The starting design was a 76-residue minibinder that laid two helices and their connecting loop against a largely helical surface of a YutG/PgpA domain-containing protein from Herelleviridae.

Target sequence: MSKRDKYPDSDARKFVLGGLKYKGITLKDIAKIAYGLEKDYVNGLTLGMCKDAVNKVLDKRDVLSLCMTGLELDRLAEHNLLKEPLLSIVKNDLGLFSVDEVFGSAICNLFFTIAVTNYGFIDKKKIGKIKDLDESKEHCNTFIDDLVGAIAAAAAAKIAHDHNGD

Starting design: DEHRREQIENLFRVIYQLGIVVPYLEELVEDDEDDDDDDGGLDPEYRPTLRFLIAALRRVIYRLFRKLIDLIRAQQ

The predicted pose of the binder on its target:
């Protein structure tokens, strides 16, 4: 079986990390959000543990696929490469009937129930670097802020599940 | 359980909304292939990536549908 008949795990990860970096988002930024969610509930929690959880979330192919799609839609919109009406909806964030949240919700539904709850909290409160993306007018950030929130929510859920409380 | 019911409802909505996105992306790729008019269509270099993502989205939709079924069955 040739390498080209399989999911391109390394290239997909590079695509996602590159897209995040282009928008000024590091895995550490995402890990900080997850840390904030879990620091009061997990004794001895470190940022390193949160970064490890973020990396494990990004090891899942379905997560990478959703991230690549959202990042690509943002990029295509930013360069006026989408057809109307989708171009205007994405580029100007013109109320997608929660379609922009659908990718984040999909990611979180691949994990534990608490991931979906964490995601709703992050989206409502605009925590951390997500707030900067949500308020920025420099780039088309319609999908990336939901993706960052979802990765953080899933990482937090994994941390909580792996430590099963006390 | 009310939390389980909420998750089932959320998951159903997500599956439905992803199901809307896929046909739109398919039309974007196919319209550019069948039409030589310059209507701001997709640069040919982006088409292979978008086709890959469309196929990947269909797999995610299937995966989420399987989770939905499992949650509904566990509710009984």
């Amino acid at each position: 079986m040739s390498k080209r008949d399989k999911y391109p795990d390394s290239d997909a990860r590079k695509f996602v990390l590159g897209g995040l970096k282009y928008k000024g988002i590091t895995l550490k930024d995402i890990a900080k959000i997850a840390y904030g969610l879990e620091k009061d509930y997990v004794n001895g929690l470190t940022l390193g543990m949160c970064k490890d959880a973020v990396n494990k979330v990004l090891d899942k192919r379905d997560v990478l696929s959703l991230c690549m799609t959202g990042l690509e839609l943002d990029r295509l919109a930013e360069h006026n490469l989408l057809k109307e009406p989708l171009l205007s909806i994405v580029k100007n964030d013109l109320g997608l009937f929660s379609v922009d949240e659908v990718f984040g919700s999909a990611i979180c539904n691949l994990f534990f129930t608490i991931a979906v709850t964490n995601y709703g909290f992050i989206d409502k409160k605009k925590i951390g670097k997500i707030k900067d993306l949500d308020e920025s007018k420099e780039h088309c950030n319609t999908f990336i802020d939901d993706l960052v929130g979802a990765i953080a929510a899933a990482a937090a859920a994994k941390i909580a599940h792996d430590h099963n409380g006390d | 359980d009310e939390h389980r019911r909420e998750q089932i409802e959320n998951l159903f909505r997500v599956i439905y909304q992803l199901g809307i996105v896929v046909p739109y992306l398919e039309e974007l790729v196919e319209d550019d292939e069948d039409d030589d008019d310059d209507d701001g269509g997709l640069d040919p270099e982006y088409r292979p990536t978008l086709r890959f993502l469309i196929a990947a989205l269909r797999r995610v939709i299937y995966r989420l549908f399987r989770k939905l079924i499992d949650l509904i069955r566990a509710q009984q």

The binder's first helix ran from target T113 and N109, past V102 and F103, to K83 and L86. Its loop reached target L76 and L81, and its second helix crossed target M68, L66 and L110. Salt bridges joined the binder to target D62 and K83. All structures and effects on binding described here came from computation, and none was measured experimentally. Each round altered the parent sequence, meaning the best design up to that point.

## Round 1: Q17H/Y24F

In the binder's first helix, Q17 lay against target V102 and hydrogen-bonded to the F97 backbone, while Y24 touched target L86 and hydrogen-bonded to the K83 backbone. With Q17H/Y24F, predicted binding was reduced. The variant could not be placed reliably on the target. Phenylalanine lacks tyrosine's hydroxyl and histidine is less flexible than glutamine, so either substitution might have disturbed a polar contact.

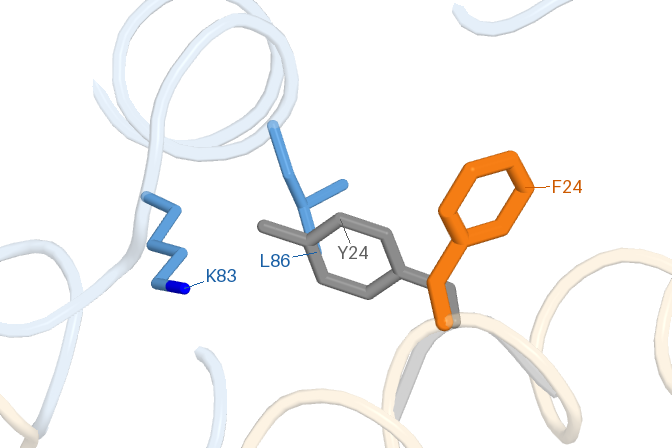
Y24F overlaid on the parent pose near target K83 and L86, with the old side chain gray, the new one orange and target residues blue. Each close-up shows one of several predicted models, with close polar atoms joined by dashes; some don't hold up in repeat predictions, and the text doesn't count them.

## Round 2: Y24L/L53H

This round replaced Y24 again, along with second-helix L53, which rested on target M68 and E72. The calculation disfavored the pair. No dependable pose emerged, perhaps because leucine lacked the tyrosine's reach or because polar histidine was a poor partner for methionine.

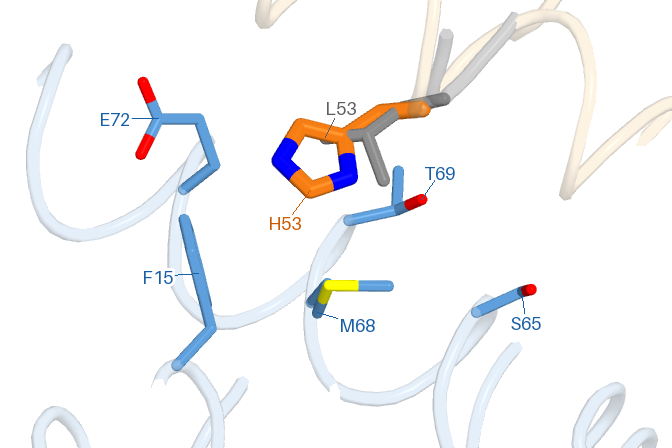
L53H overlaid on the parent pose among target M68, T69 and E72.

## Round 3: L64Y

L64, in the second helix, nestled among target A106, N109 and L110. Changing it to tyrosine made the binder less likely to bind, by the model. Its position on the target became uncertain, suggesting that the large, polar-tipped ring did not fit the leucine's space.

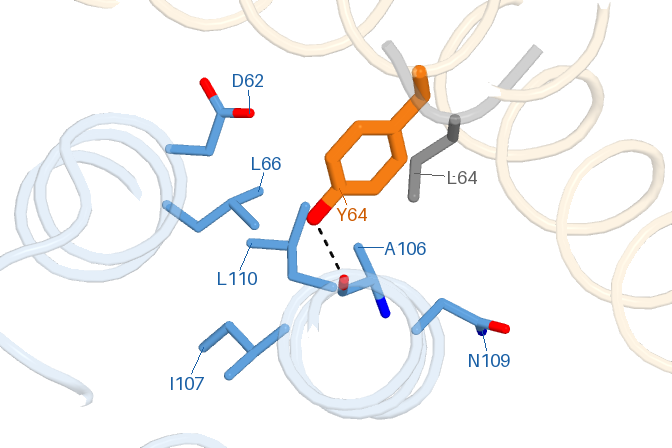
L64Y beside target A106, N109 and L110.

## Round 4: L25I

First-helix L25 only grazed target T69 and L73. When it became isoleucine, predicted affinity rose sharply, and the variant became the parent sequence. I25 sat firmly against target L73, and binder L28 gained target L82. Binder Y46 exchanged target R75 and L76 for D11 and F15, while binder Y24 lost its backbone hydrogen bond. Branching closer to the backbone probably suited the surface at L73, although the rearrangements may also have contributed.

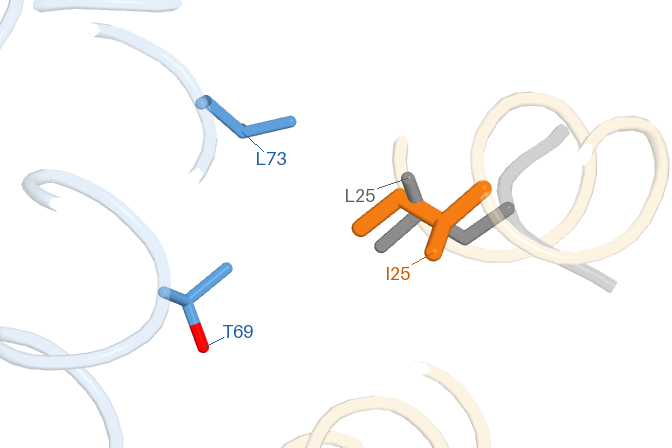
L25I beside target T69 and L73.

## Round 5: Y24N/R47Q

Binder Y24 now covered target P85 and L86, and loop residue R47 lay along target F15, E72 and the like-charged R75. Y24N/R47Q was strongly disfavored by the calculation. N24 kept no persistent contact, and Q47 only brushed the arginine's partners. Any relief of charge repulsion was apparently outweighed by the packing lost with shorter side chains.

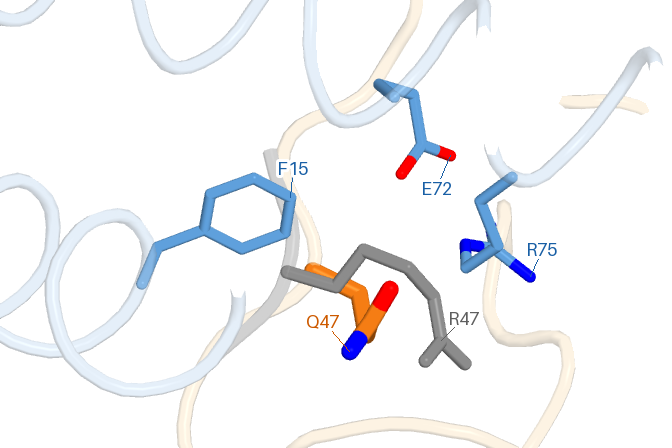
R47Q near target F15, E72 and R75.

## Round 6: V60N/L64I

Both substitutions fell in the second helix, where V60 touched target D62 and L66, and L64 met target A106, N109 and L110. Predicted binding was greatly reduced. The model settled on no trustworthy arrangement. Asparagine may have been too polar for L66, or isoleucine may have been a poor geometric match for the leucine's site.

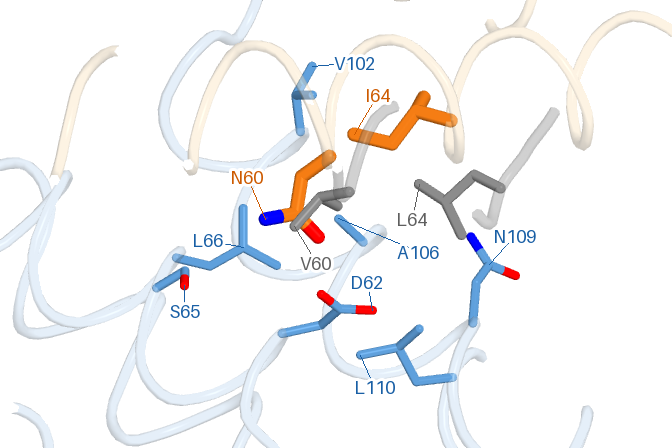
V60N/L64I with target D62, L66, A106, N109 and L110.

## Round 7: L53A/V60I

Binder L53 spanned target M68, T69 and E72, and V60 adjoined target D62 and L66. With alanine and isoleucine in their places, predicted affinity fell steeply. The pose was again unresolved. Both replacements were nonpolar, which pointed to size or shape: a gap at position 53, crowding at 60, or both.

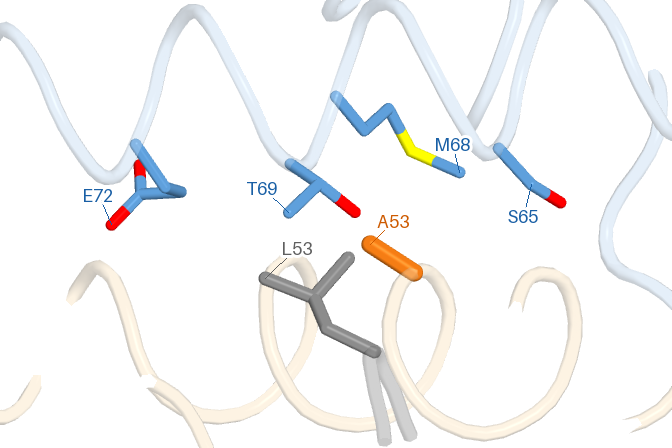
L53A overlaid on the parent pose near target M68, T69 and E72.

## Round 8: Y24L/P48S

The residues replaced were Y24, on target P85 and L86, and the loop's P48, on target F15 and M68. By the model, this variant was much less likely to bind. L24 retained only L86, and S48 had no lasting partner. Binder Y46 and R47 also left target F15, suggesting that the rigid proline had helped position the loop.

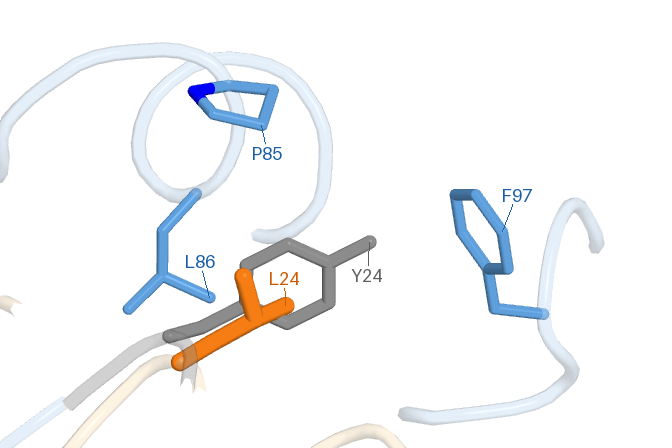
Y24L beside target P85, L86 and F97.

## Round 9: L11P/L64W

First-helix L11 and second-helix L64 both touched target N109, with L64 also reaching A106 and L110. The calculation heavily disfavored L11P/L64W. It produced no reliable complex, and either substitution could account for this: proline interrupts helical hydrogen bonding, and tryptophan is far bulkier than leucine.

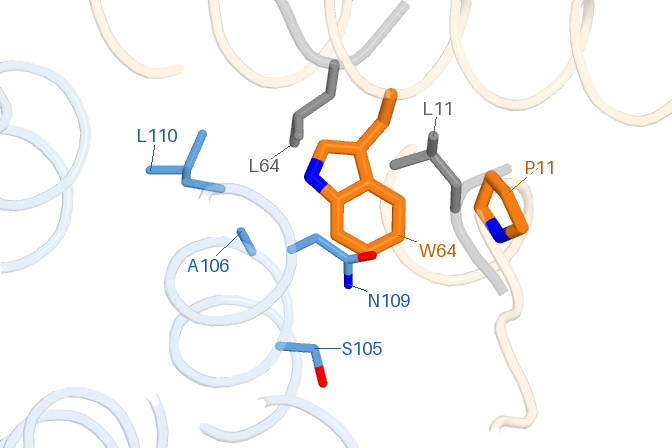
L11P/L64W near target A106, N109 and L110.

## Round 10: D31E/Q75L

D31, in the first helix, formed a salt bridge with target K83, whereas Q75, in the second, made no sustained contact. Predicted binding was essentially unchanged by D31E/Q75L, and the parent sequence was kept. Neither new residue engaged the target steadily, so the salt bridge seemed dispensable, at least in this combination.

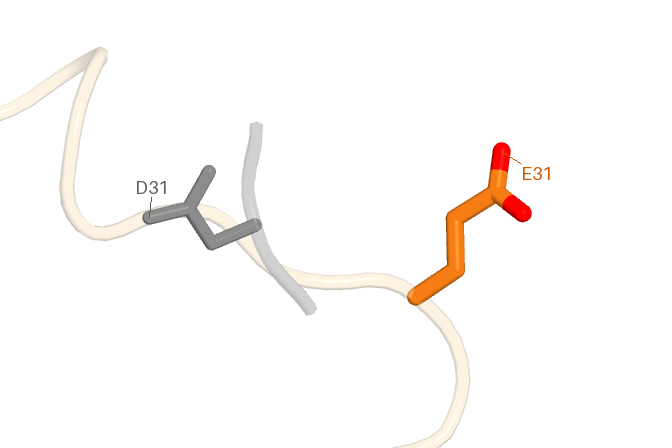
D31E with the parent overlaid on the new pose and no target residue close enough to draw.

## Round 11: E27Y

First-helix E27 made only glancing contact with target K83. Tyrosine at this position caused a large fall in predicted affinity. Y27 leaned on K83, binder V21 gained target V99, and binder Y46 hydrogen-bonded to target R75. However, Y46 lost target D11 and F15, and binder R47 also lost F15. The loop's displacement, or the removal of a negative charge near the lysine, may have outweighed the gains.

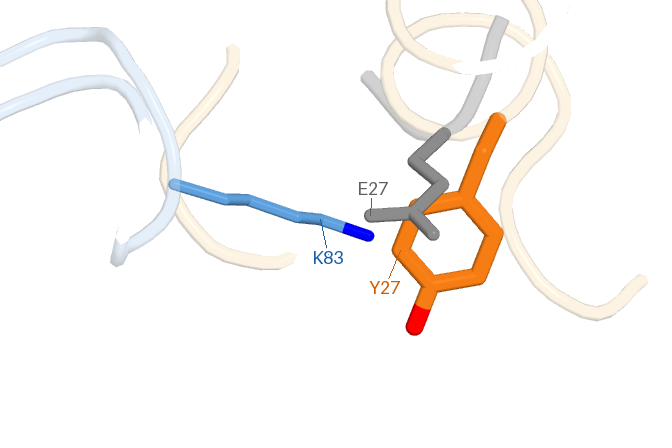
E27Y beside target K83.

## Round 12: D31H/D39N

Two binder aspartates were replaced: D31, paired with target K83, and loop residue D39, which had no steady partner in this parent. Predicted binding was markedly reduced. H31 scarcely reached K83, N39 stayed unengaged, and binder Y46 lost target F15. Since round 10 tolerated losing the salt bridge, reduced negative charge or a disturbed loop seemed likelier causes.

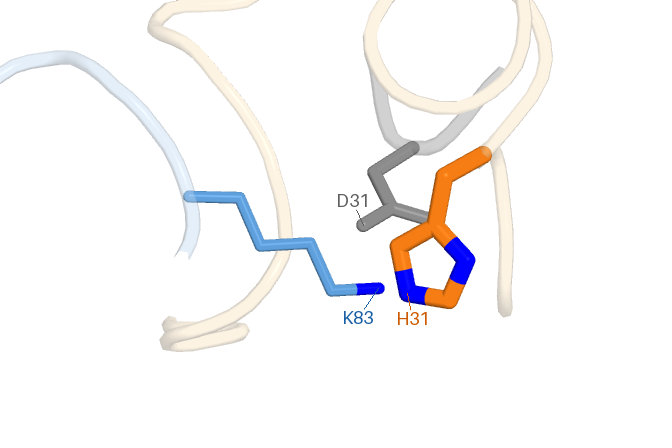
D31H near target K83.

## Round 13: L64H

Histidine was introduced alone at L64, the binder's contact with target A106, N109 and L110. The variant was far less likely to bind, by the model. H64 hydrogen-bonded to the A106 backbone and still touched N109 but lost L110, while binder Y46 left target D11 and F15. The new polar bond apparently did not compensate for the leucine's hydrophobic fit.

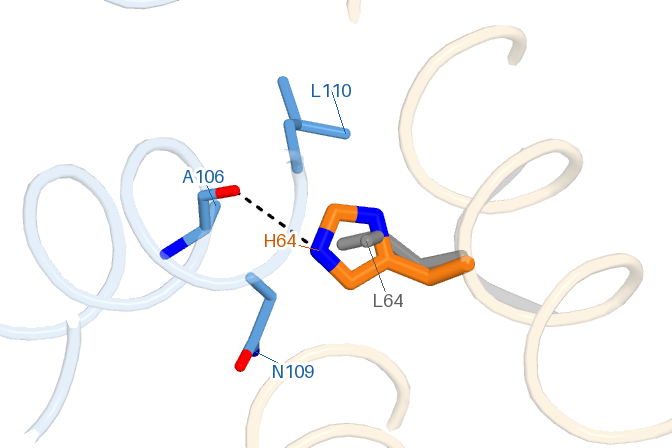
L64H among target A106, N109 and L110.

## Round 14: Q7S/P48R

First-helix Q7 hydrogen-bonded to target T113, and loop residue P48 rested on target F15 and M68. Q7S/P48R lowered predicted affinity substantially. No convincing pose remained. Serine may have been too short to reach T113, or, as suspected in round 8, the loop may have depended on its proline.

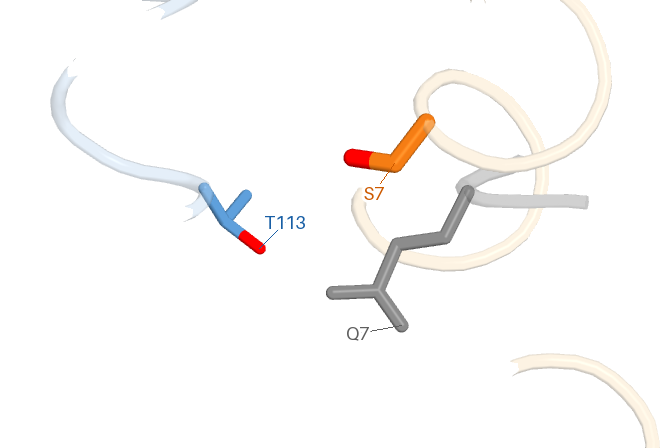
Q7S near target T113.

## Round 15: L53Y/L57N

These leucines lay a turn apart on the second helix, L53 against target M68, T69 and E72, and L57 against T69. The calculation strongly disfavored their replacement. Y53 retained only M68, N57 hydrogen-bonded to T69, and the binder shifted, losing contacts with target P85, L82 and F15. Added bulk and polarity probably unseated the helix.

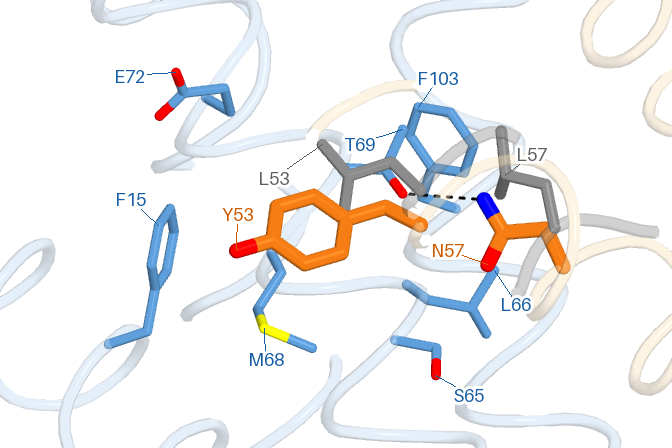
L53Y/L57N near target M68, T69 and E72.

## Round 16: F12T/Q17G

In the first helix, F12 had no regular contact with the target, and Q17 lay against target V102. Predicted binding was improved by F12T/Q17G, and both substitutions entered the parent sequence. T12 remained unengaged and G17 hardly met V102, but binder L57 gained target F103. Removing the glutamine side chain may have let the binder settle closer, though the contacts did not show which substitution mattered.

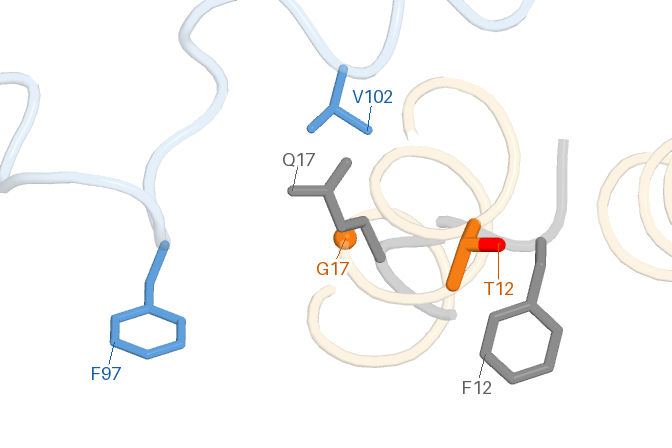
F12T/Q17G with target F97 and V102.

## Round 17: L28F/L64H

Binder L28 touched target L82 and K83, while L64 still occupied its site at target A106, N109 and L110. With L28F/L64H, predicted affinity fell. F28 kept the same partners, and H64 hydrogen-bonded to N109 but again lost L110. Given round 13, the histidine was the likelier cause.

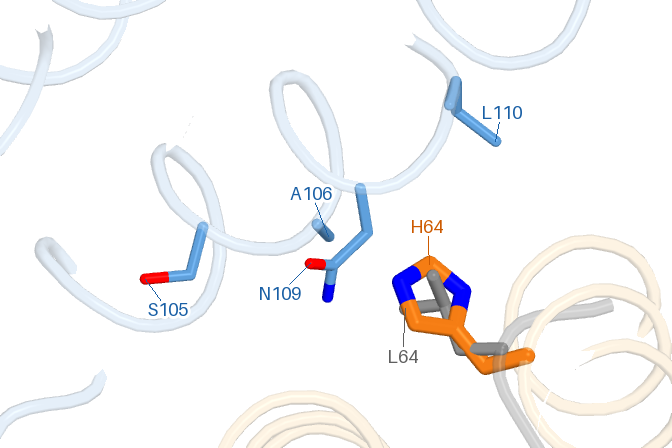
L64H beside target A106, N109 and L110.

## Round 18: V14T

First-helix V14 sat against target S105 and A106. Threonine left predicted binding about the same and was not carried forward. T14 preserved the valine's contacts, and binder K67 gained target L110. The similar shapes of the two side chains probably explained this tolerance.

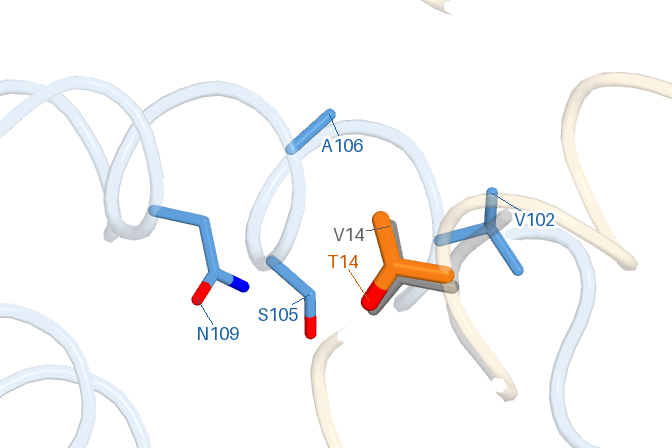
V14T beside target S105 and A106.

## The resulting design

The best design came from round 16 and carried F12T/Q17G/L25I. It was far more likely to bind than the starting design, by the model, and its interface was predicted with confidence.

Final design: DEHRREQIENLTRVIYGLGIVVPYIEELVEDDEDDDDDDGGLDPEYRPTLRFLIAALRRVIYRLFRKLIDLIRAQQ

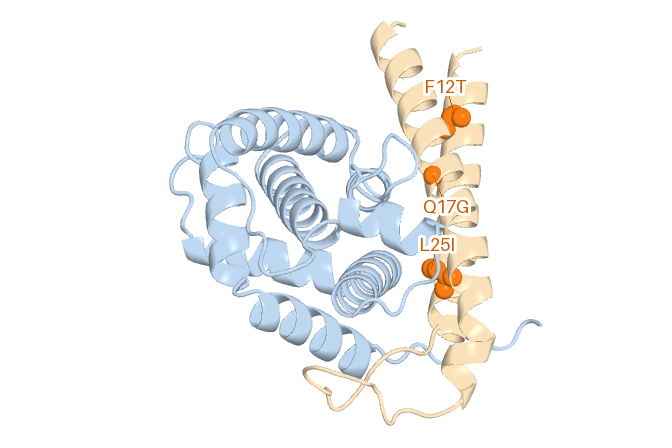
The final complex, with the target pale blue, the binder pale orange and side chains differing from the start as orange spheres.

## What the predictions favored

The predictions favored closely fitted aliphatic side chains across the target's helices. The best-isolated preferences were isoleucine at binder position 25, against target L73, and leucine at 64, against target A106, N109 and L110. Variants with aromatic or polar residues at 64 were consistently disfavored, even when hydrogen bonds formed.

Paired substitutions gave less direct support for keeping binder L53 on target M68, L57 on T69 and F103, V60 on L66, and Y24 on P85 and L86. In the loop, the calculation favored keeping Y46, R47 and P48 against target F15, a patch where several disfavored variants lost contact.

Near target K83, acidic binder residues appeared preferable, although the D31 salt bridge itself seemed expendable. Position 14 accepted valine or threonine, and glycine at 17 was favored together with threonine at 12. Overall, the predictions argued against adding bulk at closely packed sites, exchanging hydrophobic contact for a hydrogen bond, or displacing the loop.